# Reshaping a minibinder against a Thermoprotei nucleotidyl transferase domain

The surface covered by this binder combined an exposed hydrophobic patch, formed by a helix and the neighbouring strands, with a short turn and a rim of charged side chains. It belongs to a polymerase nucleotidyl transferase domain-containing protein from Thermoprotei, and the binder was a helical miniprotein of 66 residues. All structures and outcomes described here are computational predictions that have not been tested experimentally.

Target sequence: MGETTAEESWHRIVERVASKLAEALEVEAIIVFGSWARSGGGEWSDVDILVISDNVEDIDILERFKLTAEYRSLGADIFVYTFKELANMLEKGNPLAISALVEGVPVRNSERVKKLAEKAKKRYIRKRRVWIDLYRVKLDNST

Starting binder sequence: MSDDEILERILEILKKGPKEGKKLLFAFPGPDREEWEEVMKAEDDLEELIEKVERFAEERKRRRRQ

At the outset, the binder's first two helices and the following loop lay against the target's Ile61, Leu62, Phe65 and Phe79. Its third helix ran past the target's Lys92 to Pro95 turn towards Arg129 and Arg136. Each design was built from, and compared with, the best one so far, called the parent sequence.

## 1. Leu24Pro/Gly30Ala

Leu24, in the binder's second helix, packed against the target's Leu62 and Phe65, while Gly30 in the next loop grazed target Lys92. The pair was predicted to be severely damaging, and no reliable complex emerged. Proline shortens the hydrophobic side chain and removes a backbone hydrogen-bond donor from the helix, making it the likelier cause, although the loop may also have needed glycine's flexibility.

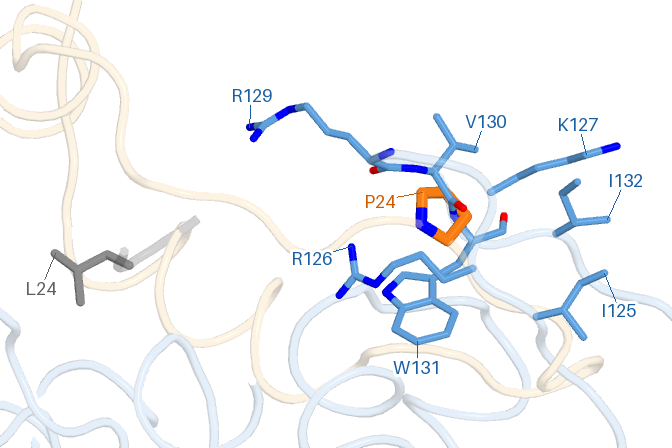
Leu24Pro is overlaid on the parent's pose with target Arg129, Val130 and Trp131 among the residues drawn; old side chains are gray, new ones orange and target residues blue. Each close-up shows one of several predicted models, with close polar atoms joined by dashes; a bond that most other predictions lack is treated as absent in the text.

## 2. Phe26Leu/Met40Tyr/Lys61Arg

The binder's Phe26 and Met40 both rested on target Pro95, and its Lys61, in the fourth helix, had no lasting contact. Predicted affinity was lower. Leu26 kept the backbone hydrogen bond to target Asn94 but lost Pro95, whereas Tyr40 still packed there. Aromatic rings stack well on proline, so losing the ring at position 26 is a plausible but unisolated cause.

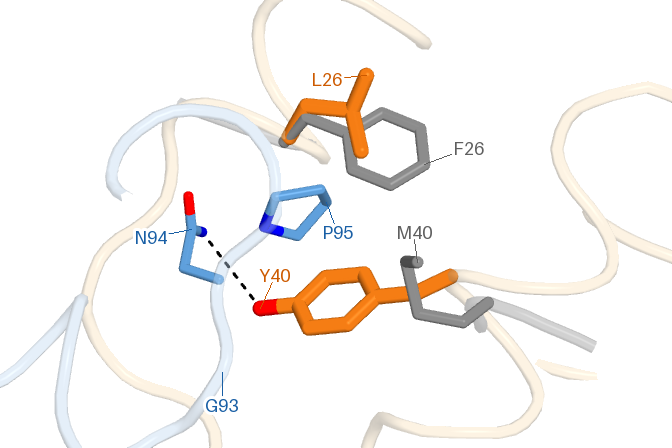
Phe26Leu and Met40Tyr are shown with target Gly93, Asn94 and Pro95.

## 3. Leu24Glu/Arg33Leu/Met40Phe

Alongside the packing residues Leu24 and Met40, this design replaced Arg33 in the third helix, which hydrogen-bonded to the backbone of target Glu91 and formed a salt bridge with target Asp133. The combination was predicted to be very harmful and left the binder's placement uncertain. Putting a carboxylate against a hydrophobic patch and stripping away polar bonds could each have been costly.

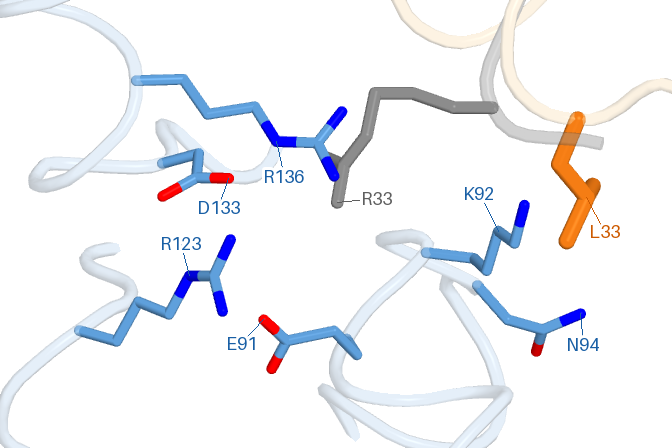
Arg33Leu is shown with target Glu91, Lys92, Asp133 and Arg136.

## 4. Lys19Glu/Pro29Ser

Binder Lys19 lay at the edge of contact with target Asp46, and the loop residue Pro29 packed on target Ile61 and Met89. These substitutions were predicted to be deleterious. Ser29 kept Met89 and made a backbone hydrogen bond to target Lys92 but lost Ile61, while Glu19 made no steady contact. Reduced hydrophobic cover or a new negative charge near Asp46 might explain the decline.

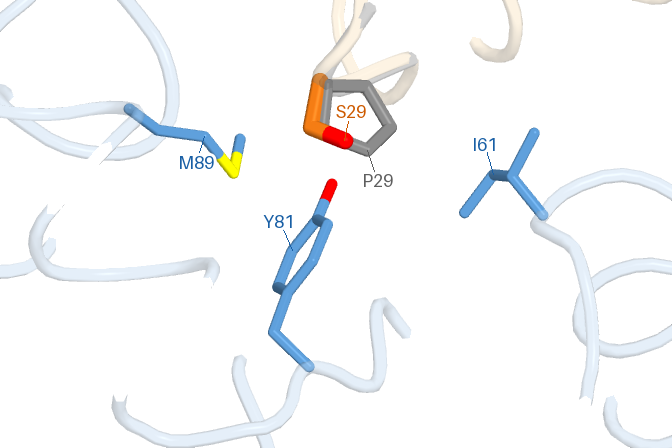
Pro29Ser is shown with target Ile61, Tyr81 and Met89.

## 5. Ile6Met/Ala27Ile

Ile6 in the first helix touched target Asp60 and Leu62. Ala27, ending the second helix, sat against target Phe65 and Phe79, with a backbone hydrogen bond to target Tyr81. Predicted affinity was far lower, with no dependable docking arrangement. Isoleucine branches right beside the backbone and may have crowded the site at position 27, though Met6 could have contributed.

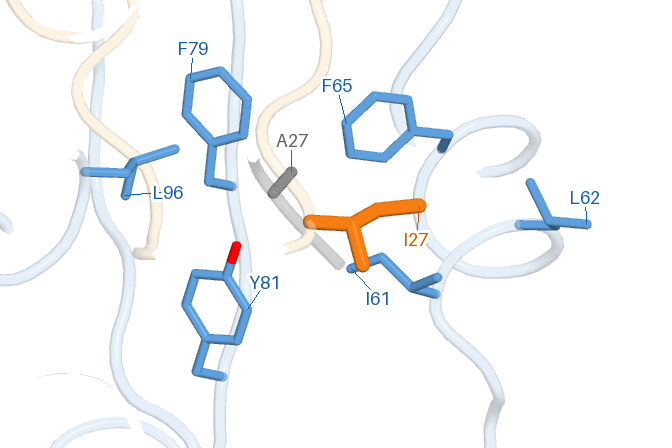
Ala27Ile is overlaid on the parent's pose, with target Ile61, Phe65, Phe79 and Tyr81.

## 6. Arg9Ile/Asp44Trp

The binder's Arg9 packed on target Leu62, and Asp44, just beyond the third helix, paired with target Arg129. Replacing both was predicted to be strongly damaging. Ile9 still reached Leu62, but Trp44 found no steady partner, and the binder's Phe26 and Trp36 lost their contacts with target Asn94. Removing the salt bridge may have loosened this side of the interface.

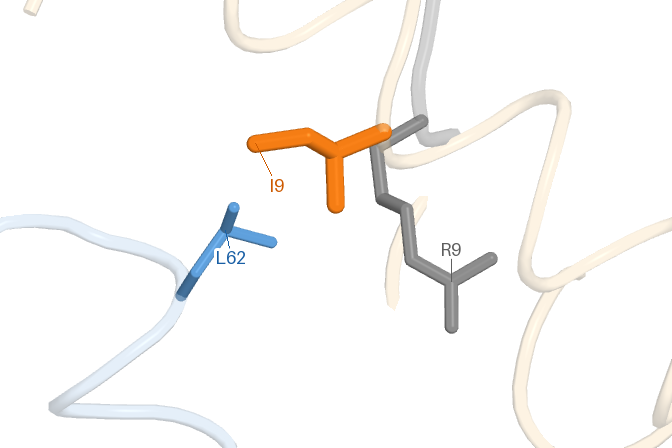
Arg9Ile is shown with target Leu62.

## 7. Phe26Lys/Asp32Gln

Phe26 engaged target Asn94 and Pro95, whereas the loop residue Asp32 only brushed target Lys92. The design had much lower predicted affinity. Lys26 merely skimmed target Leu96, and Gln32 gained nothing. The binder's Trp36, Met40 and Asp44 also lost contacts, suggesting that the aromatic ring had helped seat the third helix, although the two substitutions were not separated.

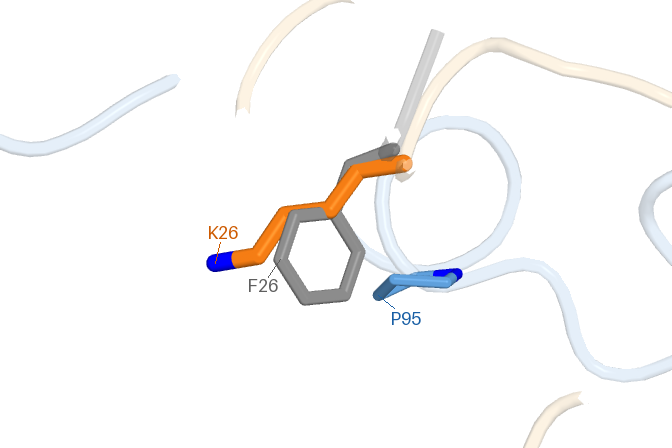
Phe26Lys is shown with target Pro95.

## 8. Pro31Leu/Asp32Glu

Both of these binder loop residues made only glancing contact with target Lys92. The pair was predicted to be beneficial and became the parent sequence. Leu31 remained peripheral, but Glu32 formed a salt bridge with Lys92, and binder Glu43 gained one with target Arg129. Glutamate's extra methylene probably brought the charge within reach, though removing proline may also have let the loop adjust.

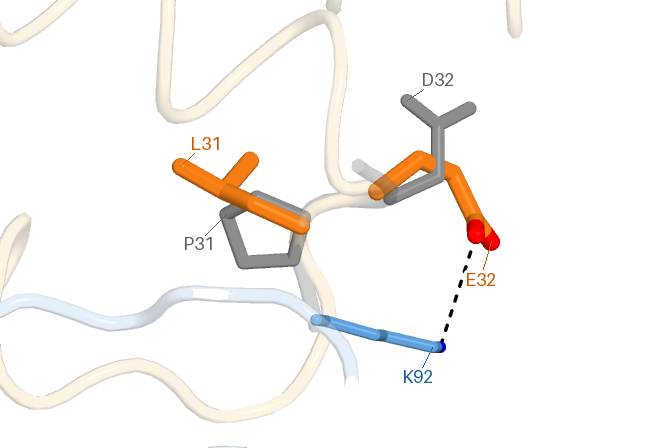
Asp32Glu and Pro31Leu are shown with target Lys92.

## 9. Phe26Tyr

This substitution added a hydroxyl to the binder ring lying on target Pro95. It was predicted to be neutral, and the parent kept phenylalanine. Tyr26 preserved both that packing and the backbone bond to target Asn94, consistent with the ring being the useful feature. The bridge from binder Glu43 to target Arg129 disappeared without an evident penalty.

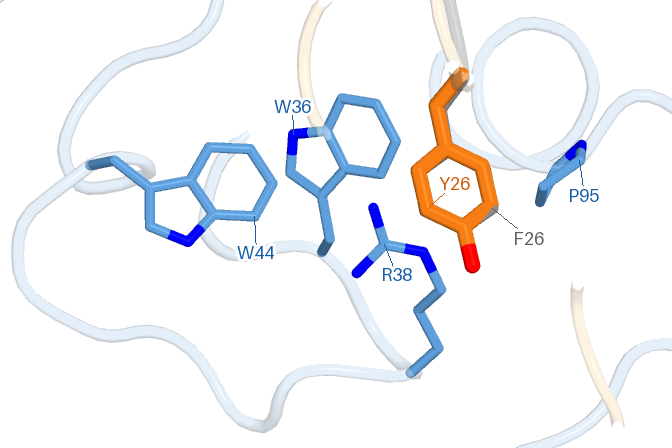
Phe26Tyr is shown with the target's Trp36, Arg38, Trp44 and Pro95.

## 10. Ala27Met

In the current parent, Ala27 nestled among target Ile61, Phe65 and Phe79. Methionine was predicted to be tolerated, with essentially no change, and was not carried forward. Met27 retained Phe65, Phe79 and the backbone bond to target Tyr81 but lost Ile61. An unbranched, flexible side chain could apparently adapt to this site without improving on alanine.

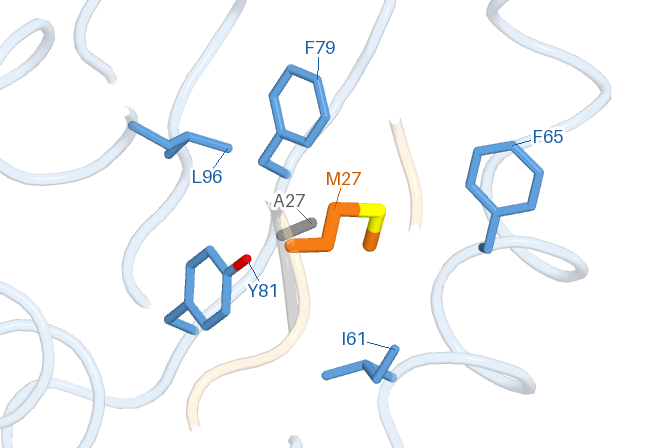
Ala27Met is shown with target Ile61, Phe65, Phe79 and Tyr81.

## 11. Ala27Tyr/Arg33Asp/Glu43Gln

Here Ala27 on the hydrophobic patch changed together with Arg33, which now also hydrogen-bonded to target Tyr124, and Glu43, the partner of target Arg129. The set was predicted to be highly deleterious and produced no trustworthy pose. A rigid ring may not have fitted at position 27, and Asp33 could have repelled target Asp133, but the individual costs remained unresolved.

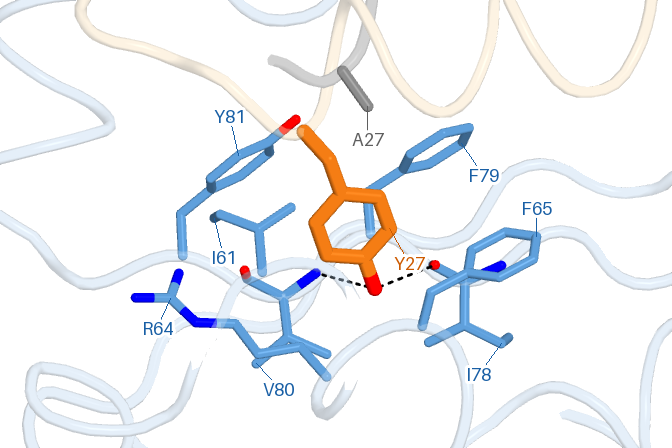
Ala27Tyr is shown with target Ile61, Phe65, Phe79 and Tyr81.

## 12. Glu20Asp/Lys23Arg/Arg33Gln

The binder's Glu20, Lys23 and Arg33 formed salt bridges with target Arg72, Asp77 and Asp133, respectively. Predicted affinity was much lower. Asp20 and Arg23 kept their bridges, whereas Gln33 packed on target Lys92 and Arg136 but lost the bonds to Glu91, Tyr124 and Asp133. That pattern pointed to position 33 as the probable source.

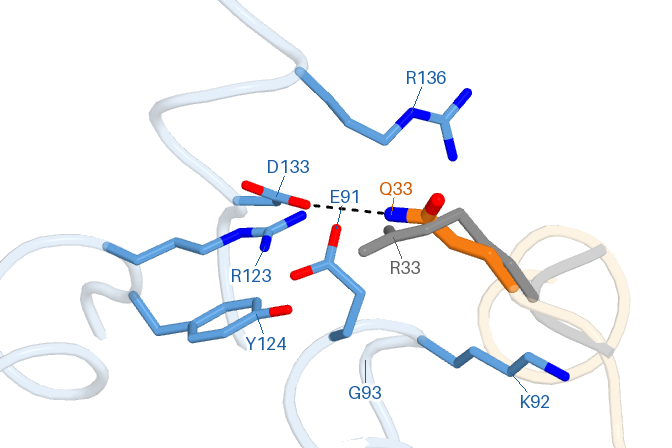
Arg33Gln is shown with target Glu91, Lys92, Tyr124, Asp133 and Arg136.

## 13. Arg33Leu

Arg33 bonded to target Glu91, Tyr124 and Asp133 while lying close to the like charges of target Arg123 and Arg136. Changing it alone was predicted to be very harmful. Leu33 retained only packing against target Lys92. The long, hydrogen-bonding arginine was apparently worth much more than any repulsion it incurred, and its loss may have sufficed to undermine designs 3, 11 and 12.

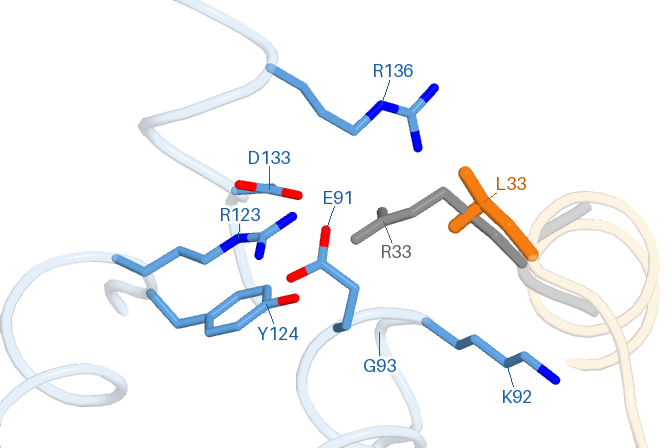
Arg33Leu is shown with target Glu91, Arg123, Tyr124, Asp133 and Arg136.

## 14. Glu43Tyr

Glu43, at the end of the binder's third helix, paired with target Arg129. Tyrosine was predicted to be severely damaging, leaving no well-defined complex. Since that bridge had vanished harmlessly in design 9, its loss seems an insufficient explanation. The bulky ring may have been awkward here, but the contacts did not establish why.

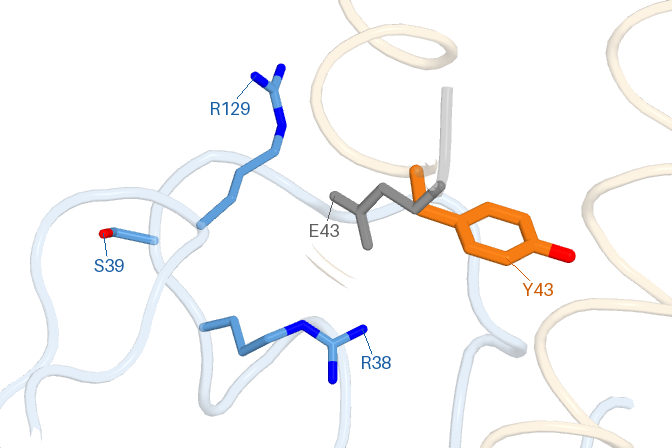
Glu43Tyr is shown with target Arg38, Ser39 and Arg129.

## 15. Ile6His

The binder's Ile6 packed against target Asp60 and Leu62. With histidine, predicted affinity was lower. His6 kept those neighbours and added target Ile61, so lost contacts did not account for the result. A polar imidazole may simply have suited this aliphatic surface less well.

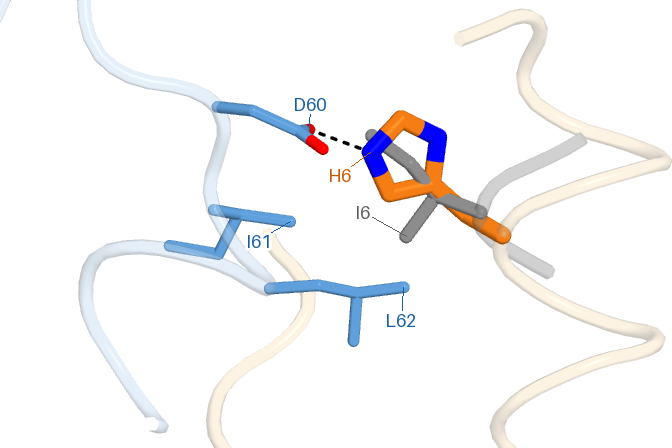
Ile6His is shown with target Asp60, Ile61 and Leu62.

## 16. Met1Pro/Glu43Ile/Arg65Gln

Binder Met1 lightly touched target Asp60 and Leu62, Glu43 bridged to target Arg129, and binder Arg65 had no persistent partner. Together the substitutions were predicted to be strongly deleterious, and the binder could not be placed with confidence. The modest contacts involved offered no clear explanation, and no single substitution could be blamed.

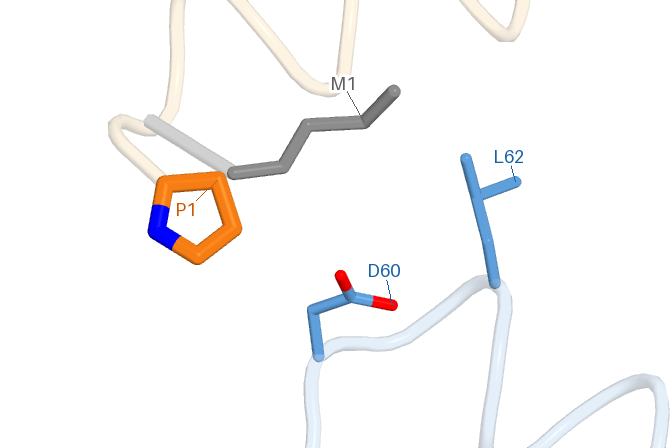
Met1Pro is shown with target Asp60 and Leu62.

## 17. Pro29Met

Pro29, in the loop following the second helix, lay on target Ile61 and Met89. Methionine was predicted to be advantageous and entered the parent sequence. Met29 gave up Ile61 but packed against target Tyr81, Glu85 and Met89, while binder Trp36 gained contact with target Gly93. The long nonpolar side chain probably covered surface that neither proline nor serine could reach.

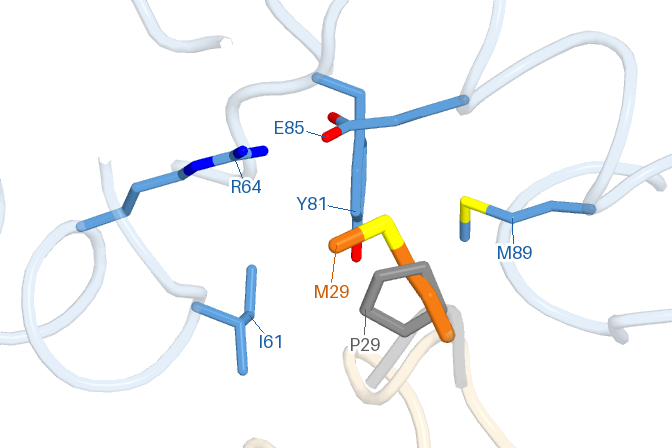
Pro29Met is shown with target Ile61, Tyr81, Glu85 and Met89.

## 18. Lys41Glu/Glu43Ile/Glu54Arg

In the new parent, neither Lys41 and Glu43 in the third helix nor Glu54 in the fourth contacted the target steadily. This combination was predicted to be helpful and was retained. Ile43 only grazed target Arg129, and the other new residues made no lasting contact. Elsewhere, binder Phe26, Met29 and Glu32 gained packing on target Leu96, Ile61 and Lys92, respectively, suggesting an indirect effect of uncertain origin. Glu43Ile had also appeared in design 16, so its effect may depend on the surrounding sequence.

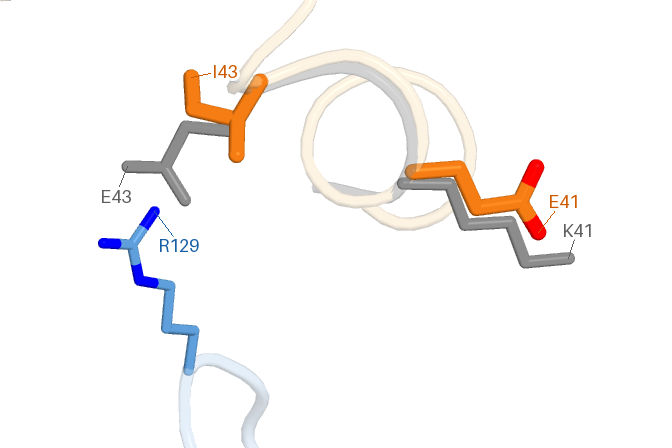
Glu43Ile and Lys41Glu are shown with target Arg129.

## What this surface asks of a binder

Design 18 was the best overall, with a confidently modelled interface and far higher predicted affinity than the starting binder. It carried Pro29Met/Pro31Leu/Asp32Glu/Lys41Glu/Glu43Ile/Glu54Arg.

Final binder sequence: MSDDEILERILEILKKGPKEGKKLLFAFMGLEREEWEEVMEAIDDLEELIEKVRRFAEERKRRRRQ

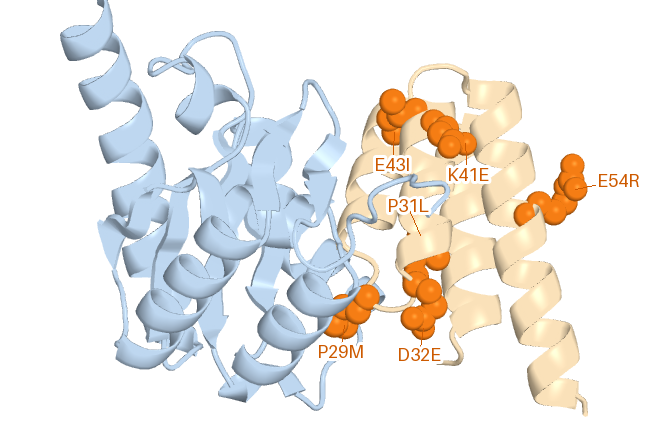
The whole final complex is shown with the target pale blue, the binder pale orange and side chains that differ from the start as orange spheres.

The predictions favored nonpolar cover for the target's Ile61, Leu62, Phe65 and Phe79, supplied by binder Ile6, Leu24 and Ala27, with methionine an acceptable alternative at position 27. They also favored a long methionine at 29 reaching target Tyr81 and Met89, and an aromatic ring at 26 joining binder Trp36 and Met40 around target Pro95.

Among polar residues, the clearest predicted requirement was binder Arg33, bonded to target Glu91, Tyr124 and Asp133. The best design also matched the charged rim, pairing binder Glu20, Glu32, Glu34 and Asp44 with target Arg72, Lys92, Arg136 and Arg129, respectively, and binder Lys23 with target Asp46 and Asp77.

Single substitutions argued against leucine at binder position 33, histidine at 6 and tyrosine at 43. With less certainty, because other changes accompanied them, the predictions also disfavored proline or a charge at 24, a non-aromatic residue at 26, isoleucine or tyrosine at 27, serine at 29 and loss of the acid at 44.